The target was a bifunctional DNA primase/polymerase from Streptomyces, possibly just one domain of it. The site consisted largely of loops, around a histidine and proline in one stretch and a serine and aspartate in another, with neighbouring strand and helix residues. The binder was a nanobody. All structures and binding effects here were computed, and however plausible, none was measured.

Target sequence: MLPDELTTRDRWVRRSAAKVPLTSAGMAASSTDPQTWSTYKNAAASTVGVGLGFVLSDEDDVVCLDLDHCLNPLTGQLAPWAAAILRDAGATYVEVSPSGDGLHIWGRASVRQGRRIRRPDGTAVEVYGTDRYIAMTGRRHGSCPSLLADLSAVVSKLTA

Starting nanobody: QVQLQESGGGLVQAGGSLRLSCAASEHISNILYLGWFRQAPGKEREFVAAIRWSGDITYYADSVKGRFTISRDNAKRTQYLQMSSLKPEDTAVYYCAALQRLSKSKIEELLTYWGQGTQVTVSS

This is the structural model for those sequences.
Amino acid sequence: MLPDELTTRDRWVRRSAAKVPLTSAGMAASSTDPQTWSTYKNAAASTVGVGLGFVLSDEDDVVCLDLDHCLNPLTGQLAPWAAAILRDAGATYVEVSPSGDGLHIWGRASVRQGRRIRRPDGTAVEVYGTDRYIAMTGRRHGSCPSLLADLSAVVSKLTA
Amino acid sequence: QVQLQESGGGLVQAGGSLRLSCAASEHISNILYLGWFRQAPGKEREFVAAIRWSGDITYYADSVKGRFTISRDNAKRTQYLQMSSLKPEDTAVYYCAALQRLSKSKIEELLTYWGQGTQVTVSS
Repeated sequence: MLPDELTTRDRWVRRSAAKVPLTSAGMAASSTDPQTWSTYKNAAASTVGVGLGFVLSDEDDVVCLDLDHCLNPLTGQLAPWAAAILRDAGATYVEVSPSGDGLHIWGRASVRQGRRIRRPDGTAVEVYGTDRYIAMTGRRHGSCPSLLADLSAVVSKLTA
Repeated sequence: QVQLQESGGGLVQAGGSLRLSCAASEHISNILYLGWFRQAPGKEREFVAAIRWSGDITYYADSVKGRFTISRDNAKRTQYLQMSSLKPEDTAVYYCAALQRLSKSKIEELLTYWGQGTQVTVSS
């Protein structure tokens, strides 16, 4: 279901309805304070807040591409620009974002600082690699695998 | 059980306007989107419009852009579809919809509520 590359990392938090990160016990958490993160097992067993989050860290090359406003929330139809990015990303883990109209594409790439891409065709992508938690929904997009692919080429193309 | 009920349908001449309303029988928590679909005889149901609960994002089918406006009134648990410059091709049963997010322990679920439908007939 979720990729082992994520669930075996001890970088999990709960999240509130207002997207505030919380420990599994309900105290404040931080995307830059490892003392506030937990195992996947403990975070998934907790009922604090409304869902899970995963913290991105520079200790590995896990990256998330956050595509905004790319998915009709009632029909599931993708914007052409988002479909193109998904094709370039290939077989990798993708889930629907908490908003219901966005996608989180997971993979591996070297990303030193966040990047924000906006284009006239409606492209709205953020690339994250560290110092941020990403809300996890568990709502897999399509039949994507539970694996993290190399997204270096995709990231280079988006940021060129 | 929550029910959605449309009202405001009817017969109208081409070029005219109608406003459809959709009310929920009771409160629905954690709504993400409200929307409208329509179905003409012998055709598949098609998307018309959607609005995010916060009101800041809307989606429209190409066939209705510029003529239809979706809106909501949170205080009254009501959504509206304002239809202008109506054409005979807009003749259909119109259904409202509400998309609810249910947060369970580790998996989020989505539940769609559908209305009963209201007939709109546009005469030439």

Numbering runs sequentially along each chain, without an antibody scheme. At the start, the nanobody's Tyr33 and Tyr59 met the target's Pro73 and Asp101, while framework residues Phe37 and Phe47 covered the target's Asn72, Leu74 and Thr75. CDR3 extended to the target's Arg14, Arg15 and Arg139. This design was the first incumbent, the best so far, from which each mutant was made until another outranked it.

The first mutant, p.Tyr33Ser with p.Leu99Phe, ranked far lower. In CDR1, Tyr33 had lain against the target's Pro73 and hydrogen-bonded to Asp101, while Leu99 in CDR3 had touched the target's Pro73 and Leu74. The mutant could not be placed reliably. Serine lacks tyrosine's ring and reach, but the bulkier Phe99 may also have contributed.

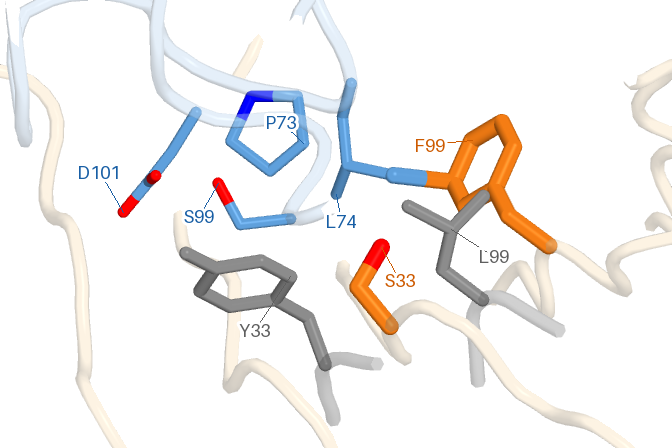
The sites of p.Tyr33Ser and p.Leu99Phe by target Pro73, Leu74 and Asp101, with old side chains gray, new ones orange and target residues blue. In every panel, a dashed line is a polar contact in that particular model; some don't hold up in repeat predictions, and the text doesn't count them.

With p.Gly35Ile in CDR1, predicted binding became far weaker. Gly35 had only grazed the target's Leu74, and with isoleucine no dependable complex emerged. There was probably no room for a branched side chain, either against the target or within the nanobody.

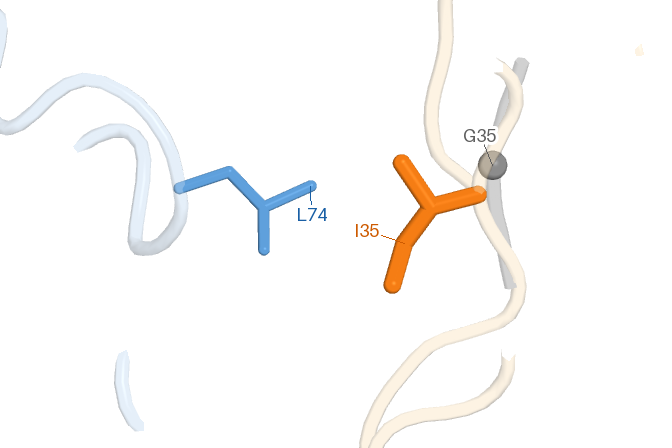
The p.Gly35Ile replacement beside target Leu74.

Next door, p.Leu34Val left the ranking essentially unchanged, and the incumbent stayed. Leu34 had scarcely reached the target's Leu74, and valine made no consistent contact, suggesting that this side chain contributed little to the interface.

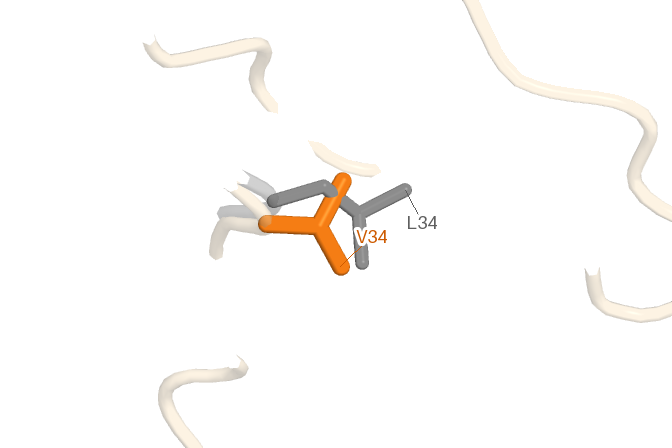
The p.Leu34Val replacement, with no target residue close enough to draw.

The CDR3 replacement p.Leu110Tyr gave a better predicted binder, which became the incumbent. Both leucine and tyrosine rested against the target's Arg139. An aromatic ring offers arginine's flat, charged group a broader face, which could explain the gain without any new partner.

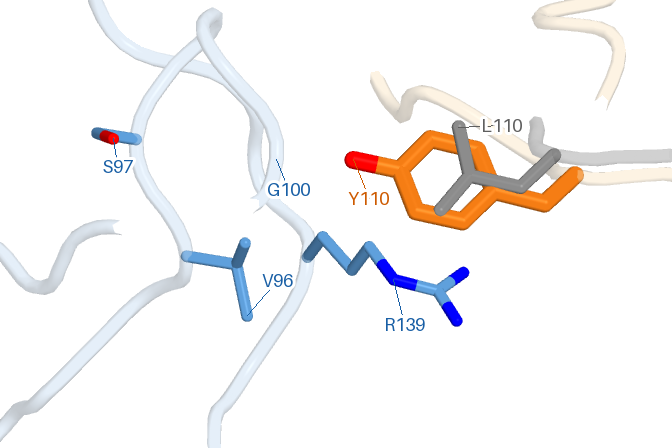
The p.Leu110Tyr replacement near target Val96 and Arg139.

Combining p.Arg52Tyr with p.Glu108Asp made binding far less likely, by the model. Arg52 in CDR2 had sat at the edge of the target's His69, Ser99 and Asp101. Glu108 in CDR3 had formed a salt bridge with the target's Arg15 and a backbone hydrogen bond with Thr137. No trustworthy arrangement was found. The shorter aspartate may have fallen short of its partner, or the loss of positive charge near the target's Asp101 may have mattered.

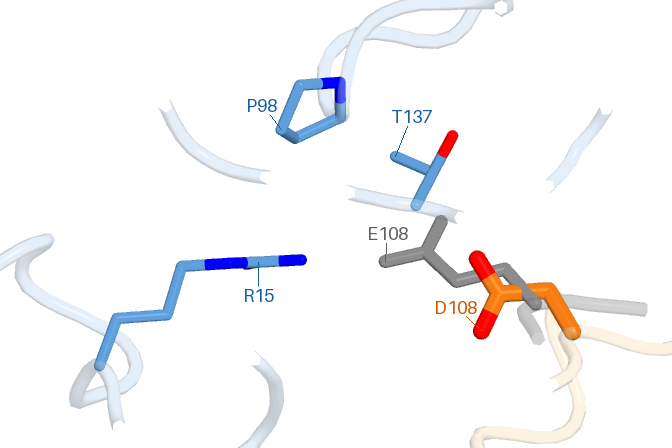
The p.Glu108Asp replacement, overlaid on the earlier pose, with target Arg15 and Thr137.

A mutant carrying p.Leu32Gln, p.Leu99Phe and p.Ile107Ser ranked far below the incumbent. In CDR1, Gln32 traded nonpolar contact with the target's Ser99 for hydrogen bonds to the backbone of Pro98 and Ser99. Phe99 still met the target's Leu74, but Ser107 in CDR3 loosened contact with Gly138. Although the nanobody's Tyr110 gained a hydrogen bond to the target's Arg139, its Tyr33 lost hold of the target's Gly100 and Asp101, plausibly the costlier change.

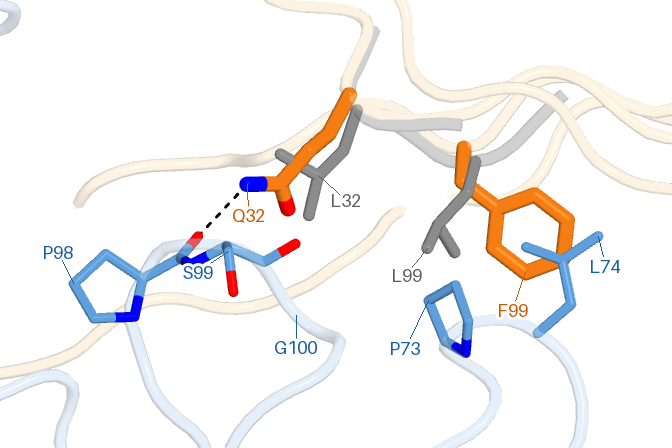
The p.Leu32Gln and p.Leu99Phe replacements near target Leu74, Pro98 and Ser99.

The modelled interaction got stronger with p.Arg101Lys and p.Ile107Val, and both CDR3 replacements were carried forward. Lys101 hydrogen-bonded to the backbone of the target's Pro98, which the incumbent's arginine had only brushed. Val107 made lighter contact with the target's Gly138 than isoleucine had. The hydrogen bond was a possible explanation, but neither replacement was tested alone.

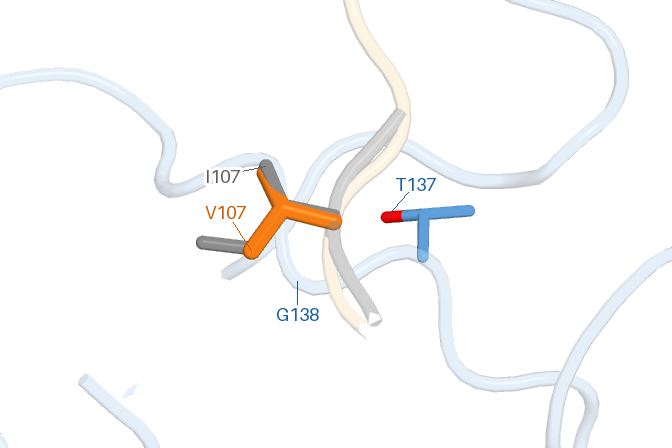
The p.Ile107Val replacement beside target Thr137 and Gly138.

Together, p.Lys101Ala, p.Ser105Pro and p.Lys106Asn produced a much poorer predicted binder. Across CDR3, Ala101 gave up the bond to the target's Pro98, Pro105 lost a backbone hydrogen bond to Arg14, and Asn106 only skimmed the target's Ala44, where lysine had rested. Proline also has no amide hydrogen and restricts the backbone, so the loop's shape may have suffered.

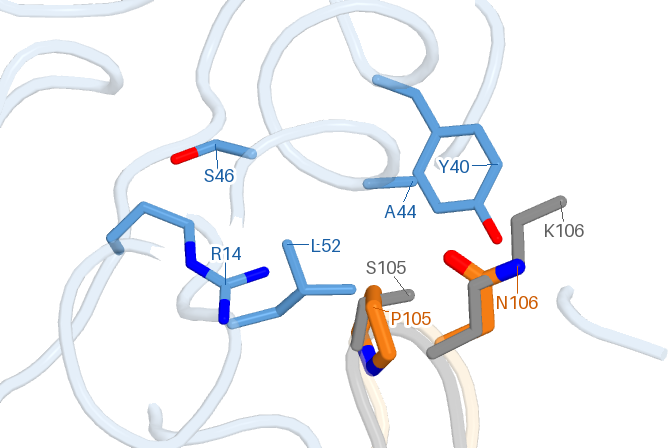
The p.Ser105Pro and p.Lys106Asn replacements near target Arg14, Tyr40 and Ala44.

The p.Tyr110Glu mutant was predicted to bind more weakly. Glutamate kept contact with the target's Arg139 and added a salt bridge, while the nanobody's Ala50 and Glu108 gained contacts with the target's Leu74 and Arg139, respectively. These additions did not explain the decline. Perhaps the ring was worth more than a charge pair, which must compete with water.

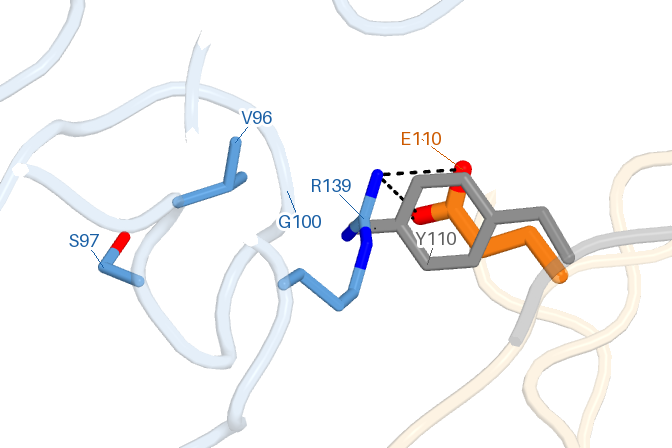
The p.Tyr110Glu replacement near target Val96 and Arg139.

Making p.Gly35Ile, p.Tyr59Met and p.Val107Asn at once lowered the ranking sharply. Tyr59 in CDR2 had touched the target's Pro73 and hydrogen-bonded to Asp101, a bond methionine could not reproduce, while Val107 had been peripheral. The mutant's position was uncertain. Since Ile35 alone had already had that effect, little could be inferred about the other replacements.

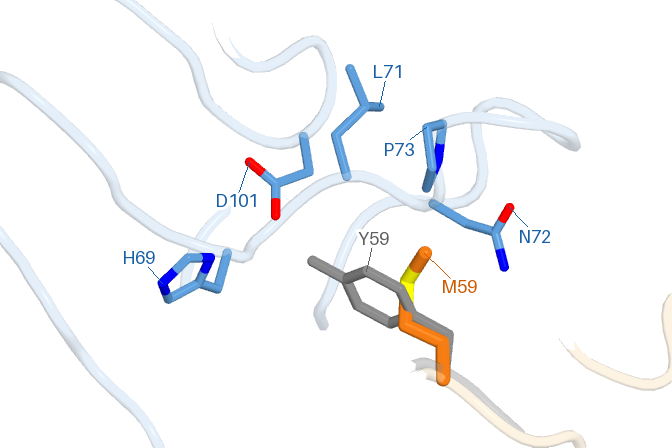
The p.Tyr59Met replacement, overlaid on the earlier pose, with target His69, Pro73 and Asp101.

The pair p.Tyr33Leu and p.Tyr59Ser was far less likely to bind, by the model. Both tyrosines had contacted the target's Pro73 and hydrogen-bonded to Asp101, and Tyr33 had also bonded to the backbone of the target's Ser99. Without them no convincing complex formed, presumably because leucine has no polar group and serine is too short.

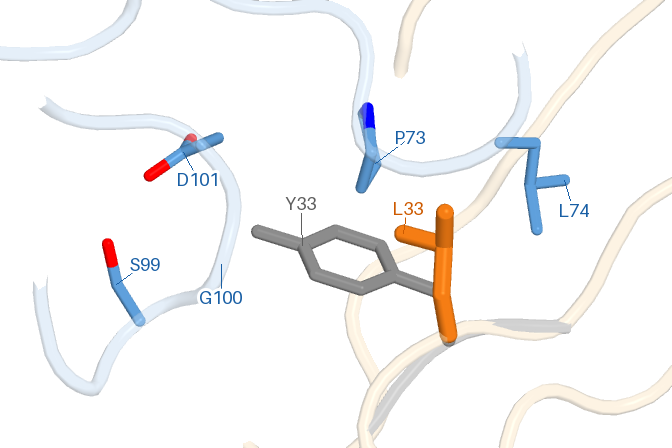
The p.Tyr33Leu replacement, overlaid on the earlier pose, with target Pro73, Ser99 and Asp101.

For p.Leu32Gln, p.Arg52Glu and p.Tyr110Phe, the modelled interaction was much weaker. Leu32 and Tyr110 had leaned on the target's Ser99 and Arg139, and Arg52 by now formed a salt bridge with the target's Asp101. The mutant had no reliable placement. Putting an acid opposite that aspartate was the likeliest cause, though this could not be separated from the other changes.

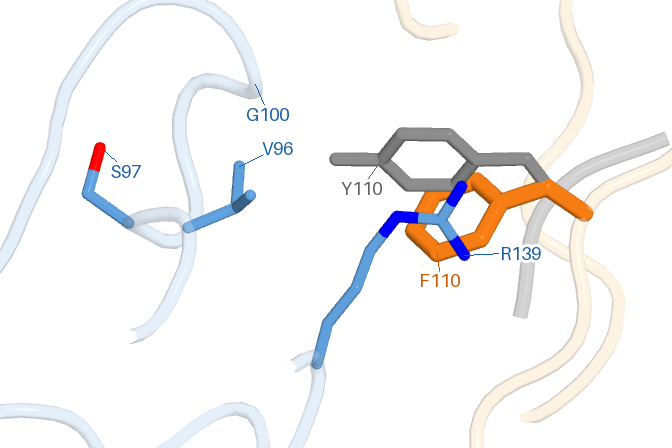
The p.Tyr110Phe replacement, overlaid on the earlier pose, with target Val96 and Arg139.

In CDR3, p.Ser105Gln with p.Lys106Met ranked about level with the incumbent, which was retained. Gln105 lost the backbone hydrogen bond to the target's Arg14, while Met106 settled against the target's Tyr40 and Leu52 instead of Ala44. Either the new hydrophobic contact offset the loss, or neither mattered much.

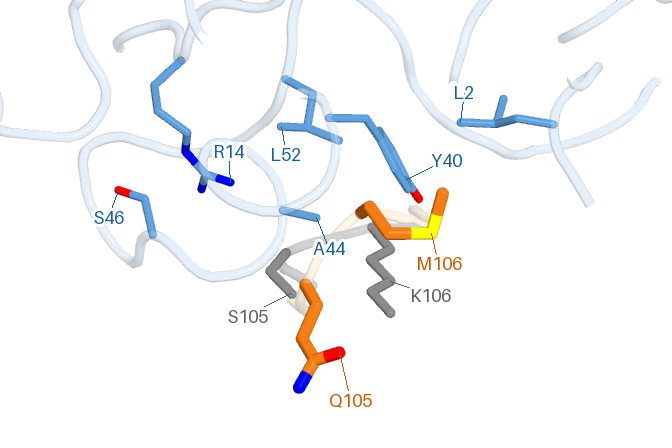
The p.Ser105Gln and p.Lys106Met replacements near target Arg14, Tyr40 and Leu52.

Pairing p.Tyr33Leu with p.Tyr59His gave far weaker predicted binding. The tyrosines that had met the target's Pro73 and Asp101 were again gone, and the model could not settle on a complex. Histidine offers a polar ring, but a shorter one, and it was not enough alongside Leu33.

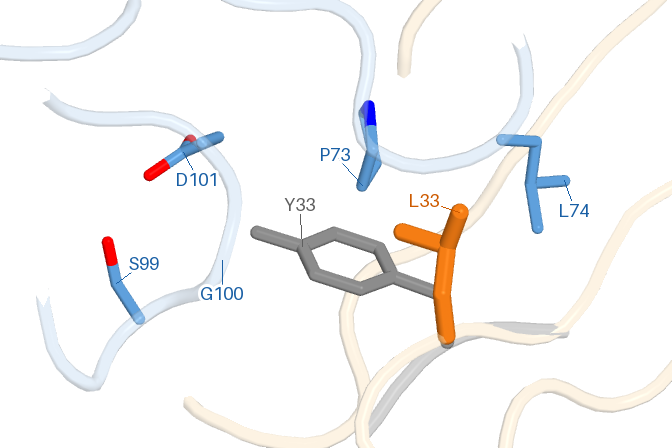
The p.Tyr33Leu replacement, overlaid on the earlier pose, with target Pro73, Gly100 and Asp101.

The mutant with p.Leu32Phe, p.Leu34Val and p.Tyr110Asp ranked lower. Phe32 extended its contact from the target's Ser99 to Gly100, Val34 stayed marginal, and Asp110 formed a salt bridge with the target's Arg139. The nanobody's Ala50 and Glu108 gained the same contacts as with Glu110, but its Tyr33 let go of the target's Asp101, and its Leu99 of Pro73. The result echoed the earlier acid at position 110, without isolating it.

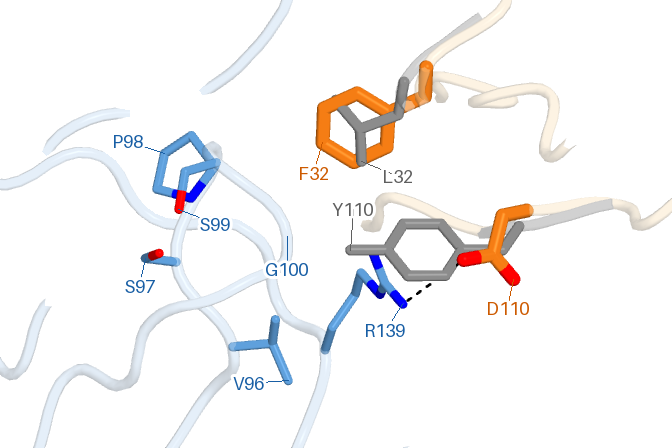
The p.Leu32Phe and p.Tyr110Asp replacements near target Ser99, Gly100 and Arg139.

With p.Gly35Trp, p.Ile57Arg and p.Val107Leu came a far poorer predicted binder. Ile57 in CDR2 had lain against the target's His69, whereas Gly35 and Val107 had made only glancing contacts. No credible complex was obtained. Crowding at position 35 was the main suspect, given the result with isoleucine there.

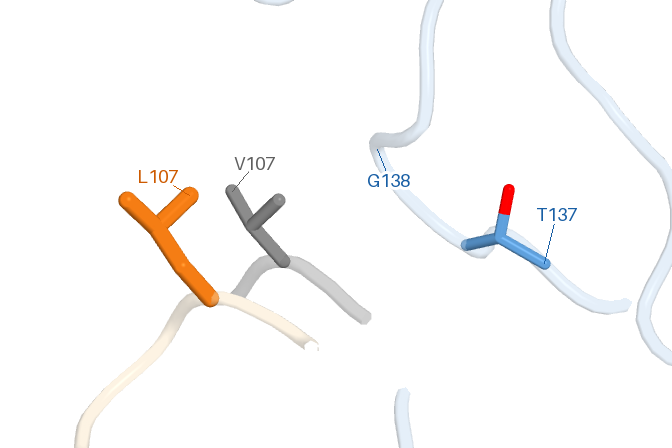
The p.Val107Leu replacement, overlaid on the earlier pose, with target Thr137 and Gly138.

The combination of p.Tyr33Trp, p.Ile57Gly and p.Lys104Gly was predicted to bind more tightly and became the incumbent. Trp33 kept contact with the target's Pro73 and Asp101 and the bond to Ser99's backbone, but no longer hydrogen-bonded to Asp101. Gly57 largely withdrew from the target's His69, and the nanobody's Tyr59 gained hydrogen bonds to that histidine and to the backbone of the target's Leu71. Removing isoleucine may have made room for this, though no replacement was isolated. Gly104 in CDR3, like lysine before it, hardly reached the target's Val50, and the nanobody's Leu99 lost contact with the target's Pro73.

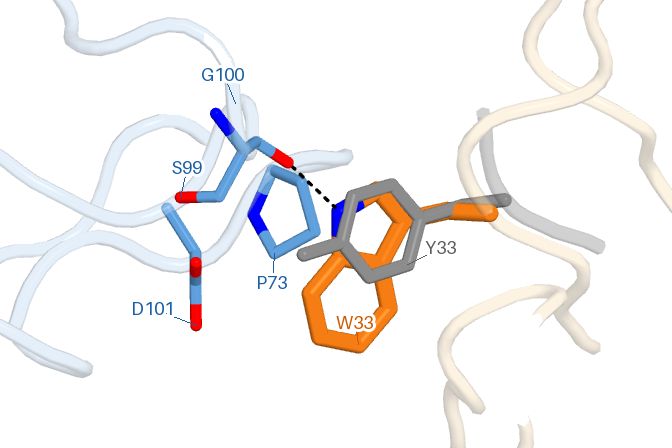
The p.Tyr33Trp replacement among target Pro73, Ser99, Gly100 and Asp101.

Introducing p.Leu32Met and p.Tyr59Leu weakened the modelled interaction. Met32 touched the target's Ser99 just as leucine had. Leu59 retained contact with the target's Asn72 and Pro73 but lost tyrosine's hydrogen bonds to His69, Leu71 and Asp101. That loss probably accounted for the decline, even though the nanobody's Leu99 regained contact with the target's Pro73.

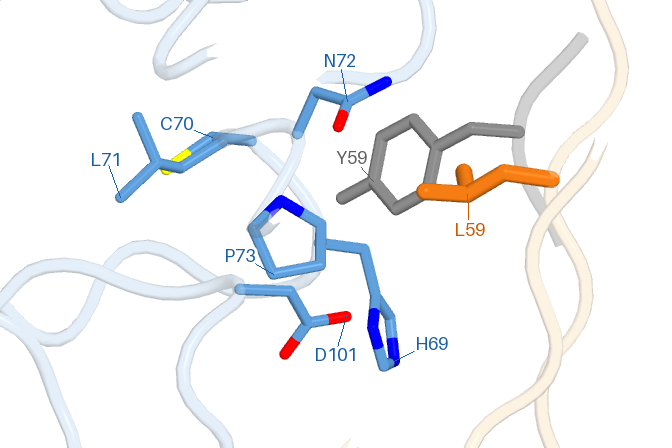
The p.Tyr59Leu replacement among target His69, Leu71, Asn72, Pro73 and Asp101.

The best design therefore carried p.Tyr33Trp, p.Ile57Gly, p.Arg101Lys, p.Lys104Gly, p.Ile107Val and p.Leu110Tyr. It ranked far above the start, and its interface was predicted with confidence.

Final nanobody: QVQLQESGGGLVQAGGSLRLSCAASEHISNILWLGWFRQAPGKEREFVAAIRWSGDGTYYADSVKGRFTISRDNAKRTQYLQMSSLKPEDTAVYYCAALQKLSGSKVEEYLTYWGQGTQVTVSS

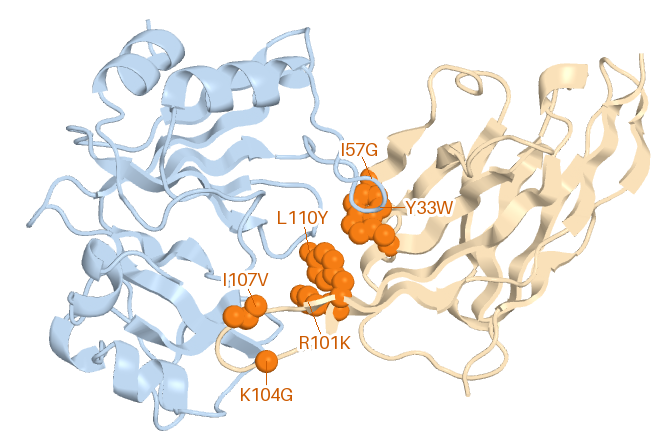
The whole final complex, with the target pale blue, the binder pale orange and side chains that differ from the start as orange spheres.

Overall, the predictions favored a binder built around the target's Pro73 and Asp101, with a large aromatic side chain at nanobody position 33, tyrosine at 59 for both its ring and its hydroxyl, and arginine at 52 opposite the aspartate. At the target's Arg139, they preferred tyrosine at 110 to leucine or glutamate. The best design also kept Glu108 paired with the target's Arg15, and Phe37, Phe47 and Leu99 over the target's Leu74, although these were never varied singly. Its Lys101 rested on thinner evidence, since the bond to the target's Pro98 was not among the final contacts. Position 34 accepted valine, and 105 and 106 accepted glutamine and methionine together. The predictions argued against bulk at position 35, against giving up the rings at 33 and 59, and against assuming that an added salt bridge or hydrogen bond would repay the contacts it displaced.